# A minibinder against a HigA family antidote protein

The starting design was a 65-residue helical minibinder, modelled against an addiction module antidote protein of the HigA family from the Terrabacteria group.

Target sequence: MATSVPIRPGIAVPPGETLAEELEARGLTQRALALRIGKSSRVVNAICRGERAINADTALALESALDGLSAEFWLRLQSDYDLTVARLRARTGKAVS

Starting design: MSEKERALIKFRYLYIAAGGSDPKILIKIFERVGKKAGLSKEETKELIEYVKEQARNGNFEFLLQ

This is the structural model for those sequences.
């Protein structure tokens, strides 16, 4: 491919994007999920927007609320996101020095 | 970034995260990601198999550069 646009670094996709898409597919609102997992709608919204991490307690609650997706699924998505963000920051830090 | 390129990134991290989850639910997630990216069902299957093959051969870095 011959383009004038430079190759950009990879992007980090938060697990909340997957969560939001799954809620839409299941016909669940963020409020309905919040009730199921014992969190506020504000917390669920923050997770979906990638502003709040999925911790172990939340991952277990999601496993119970969203049949077929394990707590480990959510934690691995979160771990990959955290690592990707850290690697992208490290690349920027090296470029600055 | 193209929607196809974003879909490949999503296929990678979904595949990495998949163990222990219901394969039928995972397949539906992959299909939705492909459809949102404008891929046919056949193209989506081909990319999923490509990701699986790369992972089997230890070439998972192809998605990160």
């Amino acid at each position: 491919m011959a383009t004038s646009v430079p190759i950009r670094p990879g992007i980090a996709v938060p697990p909340g994007e997957t969560l939001a898409e799954e809620l839409e597919a299941r016909g669940l609102t963020q409020r309905a999920l919040a009730l199921r997992i014992g969190k506020s709608s504000r917390v669920v919204n923050a997770i979906c927007r990638g502003e709040r991490a999925i911790n172990a307690d939340t991952a277990l609650a999601l496993e119970s609320a969203l049949d077929g997706l394990s707590a480990e699924f959510w934690l691995r998505l979160q771990s990959d996101y955290d690592l990707t963000v850290a690697r992208l920051r490290a690349r920027t830090g090296k470029a600055v020095s | 970034m193209s929607e196809k390129e974003r879909a490949l990134i999503k296929f990678r991290y979904l595949y990495i995260a998949a163990g222990g989850s219901d394969p039928k639910i995972l397949i539906k997630i992959f299909e939705r990601v492909g459809k949102k990216a404008g891929l046919s069902k056949e193209e989506t299957k081909e990319l999923i198999e490509y990701v699986k093959e790369q992972a089997r051969n230890g070439n998972f870095e192809f998605l990160l550069q």

The binder's first helix lay across target I11, V13, F73 and L77, with salt bridges to target E17, E21 and D80. The following loop hydrogen-bonded to target G68, S70 and R76, and the second helix covered target E22, A25, L69 and F73. All structures and outcomes here were computed, and only experiments could confirm them.

Each round made substitutions in the current lead, initially the starting design, and was compared with it.

## Around target F73 and the neighboring loop

Round 1 changed binder A to V at position 17 and L to F at position 26, and ranked far lower. Binder A17 had rested against target F73 and L77, and binder L26 against F73. The variant had no reliable docked arrangement. Two larger side chains may have crowded this patch, but their effects could not be separated.

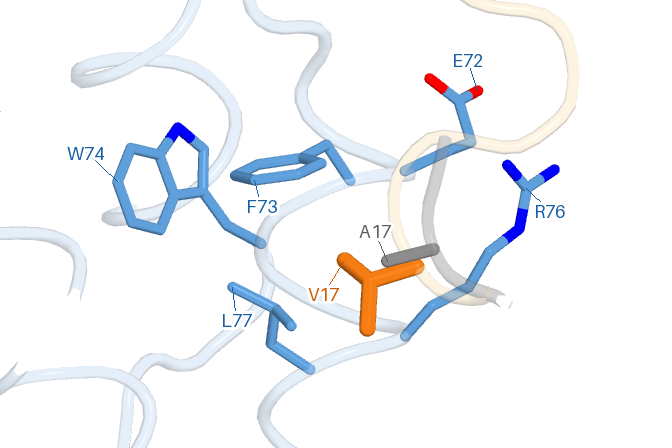
A to V at binder position 17, overlaid on the earlier pose, with the old side chain gray, the new orange, and target E72, F73, W74, R76 and L77 blue. These views use one predicted model apiece and draw its polar contacts as dashes; the text follows the consensus of the predictions, so the two can differ.

In round 2, S to T at binder position 21 left the ranking essentially unchanged. Serine had touched target L69 and hydrogen-bonded to S70, whereas threonine only grazed the area. Binder D22 also lost its hold on target G68, which binder I25 now touched. These loop contacts seemed replaceable, and the lead stayed.

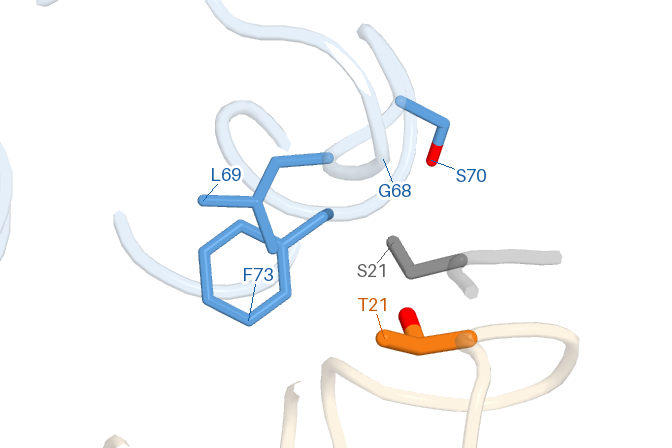
S to T at binder position 21, near target G68, L69, S70 and F73.

Round 3 tried A to H at binder position 17, which was computed to be unfavorable. Histidine lay against target R76, L77 and D80, giving up alanine's contact with F73. The binder shifted, and its M1 and Y13 lost contact with target I11 and V13, respectively. The ring was probably too large for a position where the helix approached so closely.

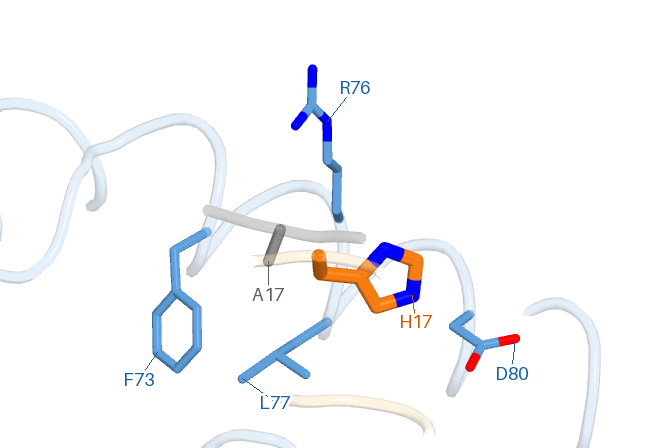
A to H at binder position 17, near target F73, R76, L77 and D80.

Round 4 paired Y to R at binder position 13 with S to A at position 21, and came out level in the prediction. Arginine kept tyrosine's contact with target V13, added a hydrogen bond to its backbone, and touched L77 instead of D80. Alanine met target F73, while binder G20 took over bonding to target S70. Backbone bonds to target R76 disappeared, so gains and losses may have cancelled. Neither substitution was kept.

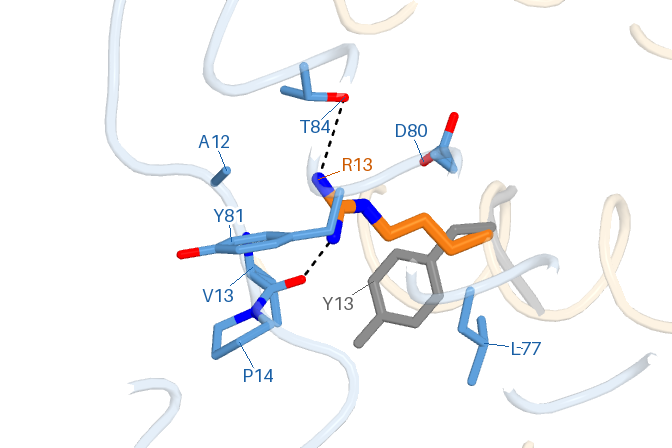
Y to R at binder position 13, near target V13, L77, D80 and T84.

## The second helix and target D80

With I to K at binder position 29, round 5 came out behind in the prediction. Isoleucine had nestled against target E22 and L69. Lysine formed a salt bridge with E22 but left L69, and the binder moved, losing contacts including that of its I9 with target I11. An exposed charge pair was apparently a poor exchange for nonpolar packing.

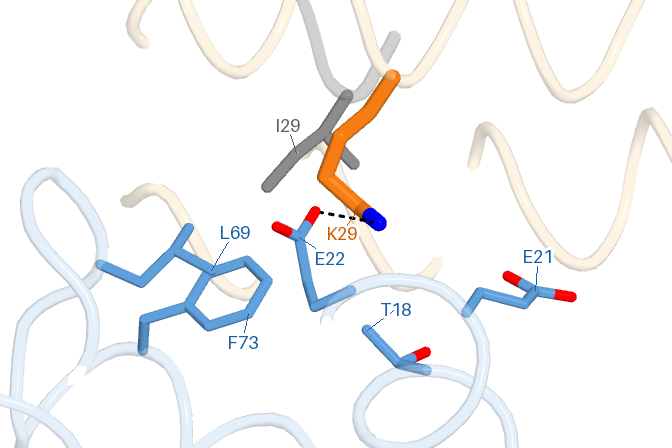
I to K at binder position 29, near target E21, E22, L69 and F73.

Round 6 changed binder I to N at position 16 and L to I at position 26, and was predicted to strengthen binding. Isoleucine 16 had only brushed target R76, whereas asparagine hydrogen-bonded to target D80. Position 26 still lay against target F73. Binder Y13 gained a hydrogen bond to target T84, while binder R12 lost its salt bridge to D80. The new polar bonds plausibly helped, though neither substitution was tested alone. Both were carried into the new lead.

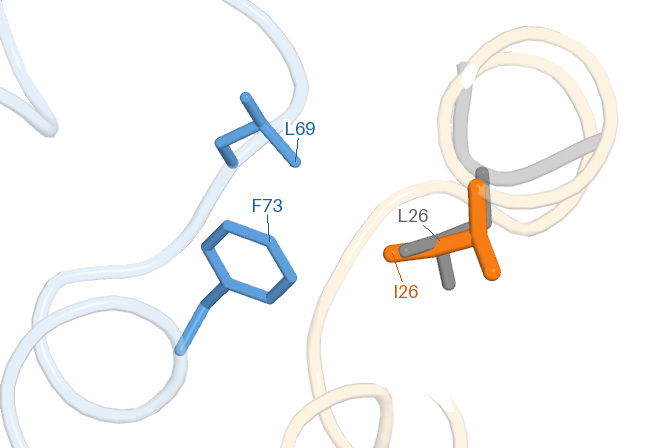
L to I at binder position 26, beside target L69 and F73.

## The chain ends and the central patch

Round 7 combined binder E to K at position 5, A to V at position 17 and Q to R at position 65, and fell far behind in the prediction. In the lead, these positions had respectively paired with target R8, touched F73 and L77, and touched I7. No dependable pose remained. Lysine could have repelled R8, and valine at 17 had now appeared in both variants that lost their pose, although never alone.

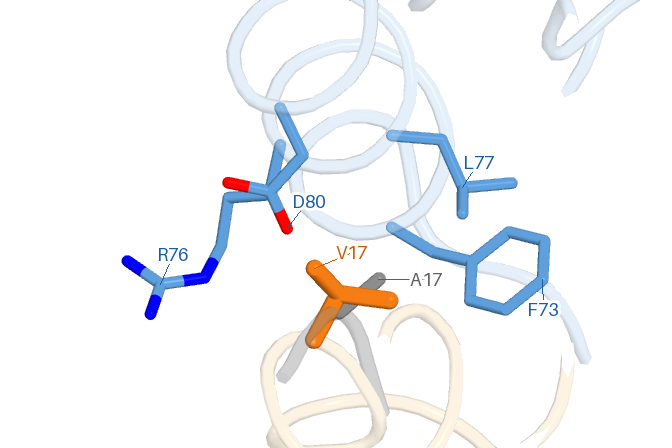
A to V at binder position 17, near target F73, R76, L77 and D80.

Round 8, with binder E to F at position 5 and I to F at position 26, ranked lower. Position 5 traded its salt bridge with target R8 for contact with I11. Binder F26 reached target L69 as well as F73, while binder S21 lost L69. The missing charge pair or the added bulk could have been responsible. The pose survived, so F26 did not invariably prevent docking.

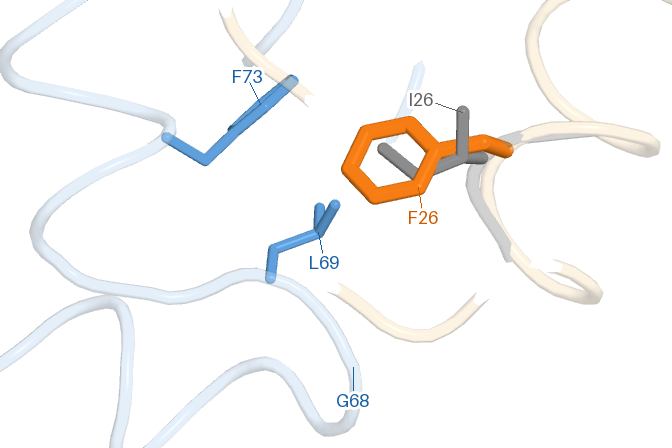
I to F at binder position 26, near target G68, L69 and F73.

In round 9, binder A to Q at position 17, A to P at position 18 and L to A at position 64 were computed to be strongly unfavorable. Glutamine kept target F73 but lost L77. Proline pressed on target E72 and R76, where alanine had only skimmed F73. Position 64 lost its backbone bond to target G10. Crowding at 17 and proline's distortion of the helix end were both plausible causes.

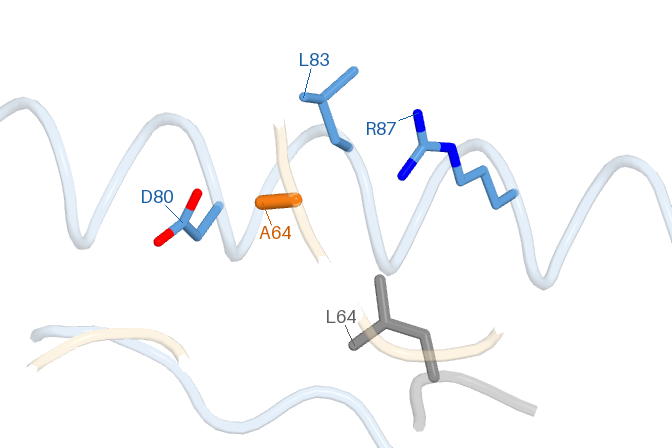
L to A at binder position 64, with the old binder overlaid on the new pose, near target D80, L83 and R87.

Round 10 made binder S to D at position 21, R to F at position 32 and L to Y at position 64, and was predicted to weaken binding greatly. Aspartate kept the bonds to target S70 but lost L69. Phenylalanine lay against target E21, E24 and A25 but could not replace arginine's salt bridge to E22. Tyrosine touched target R87 instead of bonding to G10. Binder K36 also lost target E21, and binder D22 lost target G68. Losing both salt bridges to this acidic stretch probably contributed.

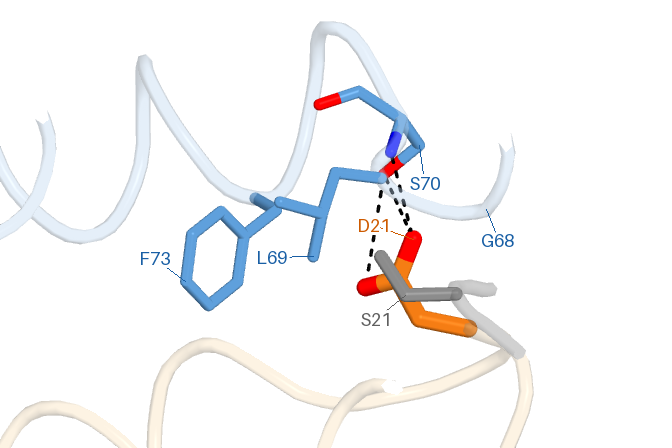
S to D at binder position 21, near target G68, L69, S70 and F73.

## Along the first helix and its adjoining loop

Round 11 changed R to Y at binder position 6 and came out ahead in the prediction. Arginine had touched target I11 and formed a salt bridge with E17. Tyrosine lay against target I11, V13 and E17, and hydrogen-bonded to E17. Its ring likely covered the nonpolar patch better while its hydroxyl still served the acid. This variant became the current lead.

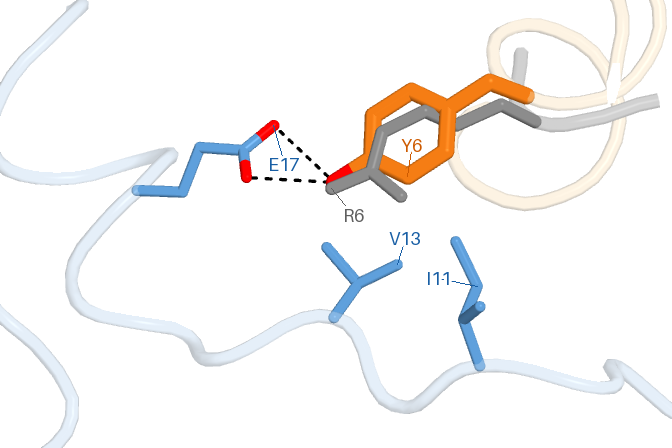
R to Y at binder position 6, beside target I11, V13 and E17.

E to K at binder position 3, in round 12, made no appreciable difference to the ranking. Neither side chain had lasting contact with the target, which probably explained the tolerance of a charge reversal. The lead was retained.

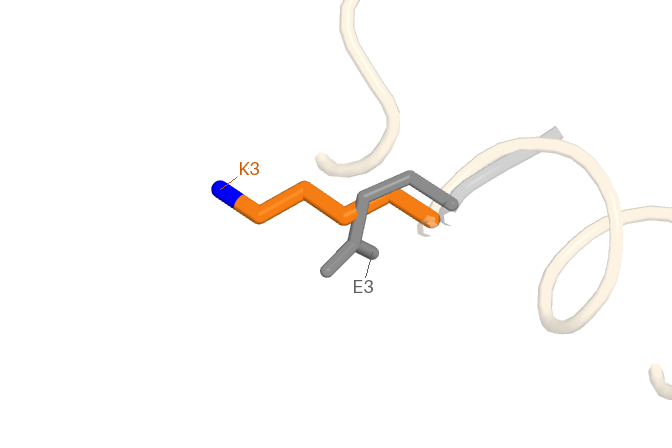
E to K at binder position 3, with no target residue close enough to draw.

Round 13 joined binder Y to R at position 13 with A to G at position 18, and ranked lower. Arginine touched target V13 and L77 but lacked tyrosine's contact with D80 and hydrogen bond to T84. Binder Y6 and K10 both lost target V13. Position 18 made little contact either way, though glycine may have loosened the helix. The T84 bond had been absent from the lead in round 4, which might explain why arginine was tolerated then.

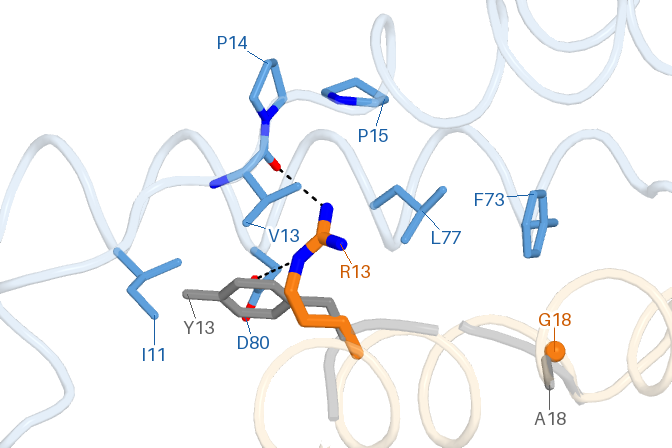
Y to R at binder position 13 and A to G at position 18, near target V13, F73, L77 and D80.

Round 14 introduced binder G to P at position 19 and F to E at position 62, and ranked about level. Proline preserved the backbone hydrogen bond to target R76, and position 62 stayed clear of the target. The loop evidently accommodated proline, but the lead did not change.

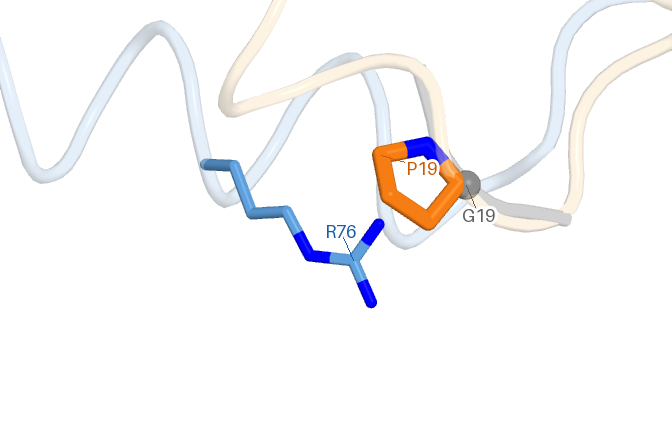
G to P at binder position 19, beside target R76.

In round 15, binder L to I at position 14, G to P at position 19 and I to E at position 27 were computed to be favorable. Leucine had rested on target F73, whereas isoleucine only grazed F73 and L77. Proline again kept the bond to target R76, and position 27 made no lasting target contact. The contacts did not explain the gain, and proline had brought no evident benefit in round 14. All three substitutions entered the lead.

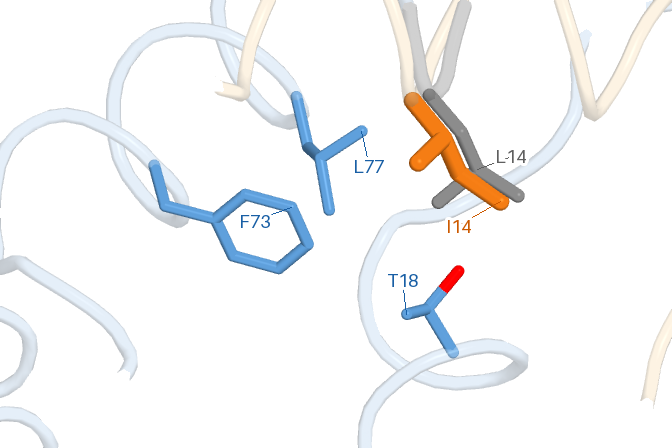
L to I at binder position 14, near target T18, F73 and L77.

Round 16 changed binder Y to R at position 13, A to G at position 18 and L to A at position 47, and came out behind in the prediction. Arginine made a salt bridge with target D80 and a hydrogen bond to the backbone of target V13, but lacked the T84 bond. Binder I14 gained contact with target F73, while binder Y6 stopped packing against target E17. Position 18 remained marginal and position 47 stayed out of contact, so their smaller side chains may have affected the binder's own fold. The lead stood.

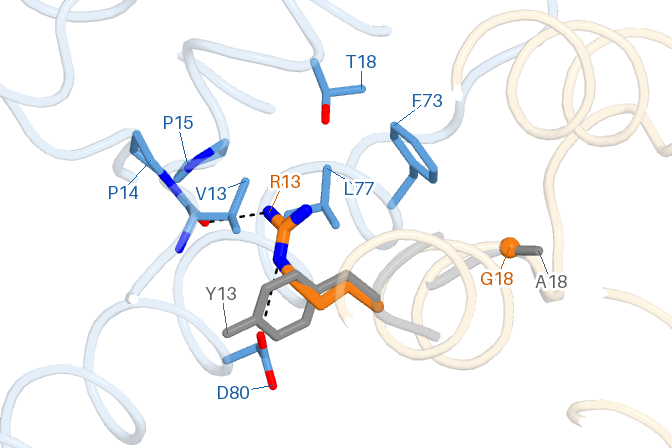
Y to R at binder position 13 and A to G at position 18, near target V13, F73, L77 and D80.

## The whole interface

The best design was the lead from round 15, which ranked far higher than the start and had a confidently predicted interface. It carried Y6, I14, N16, P19, I26 and E27.

Final design: MSEKEYALIKFRYIYNAAPGSDPKIIEKIFERVGKKAGLSKEETKELIEYVKEQARNGNFEFLLQ

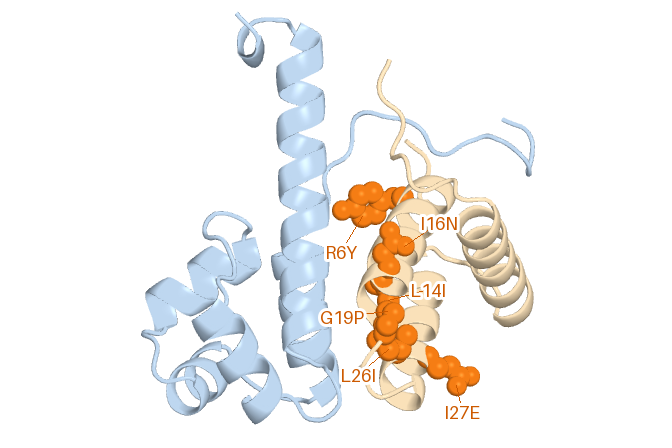
The final complex, with the target pale blue, the binder pale orange, and side chains that differ from the start as orange spheres.

The predictions favor a binder that covers two nonpolar patches and pairs with the acids beside them. At target I11 and V13, they favor tyrosine at binder position 6, which also hydrogen-bonds to target E17. Around target L69, F73 and L77, they favor a small alanine at binder position 17 and isoleucines at 26 and 29.

The favored designs keep binder K10, R32 and K36 facing target E17, E21 and E22, binder E5 facing target R8, and binder Y13 reaching target T84. Binder N16 arrived as part of a favorable pair, although its bond to target D80 was not evident in the final model. Binder positions 3, 19 and 62 appear permissive, and position 21 accepts small neutral residues.

The predictions most clearly argue against histidine at binder position 17 and lysine at 29. Combined substitutions also counsel against other large side chains at 17, phenylalanine at 26, removing the charges at 5 and 32, and pairing arginine at 13 with glycine at 18.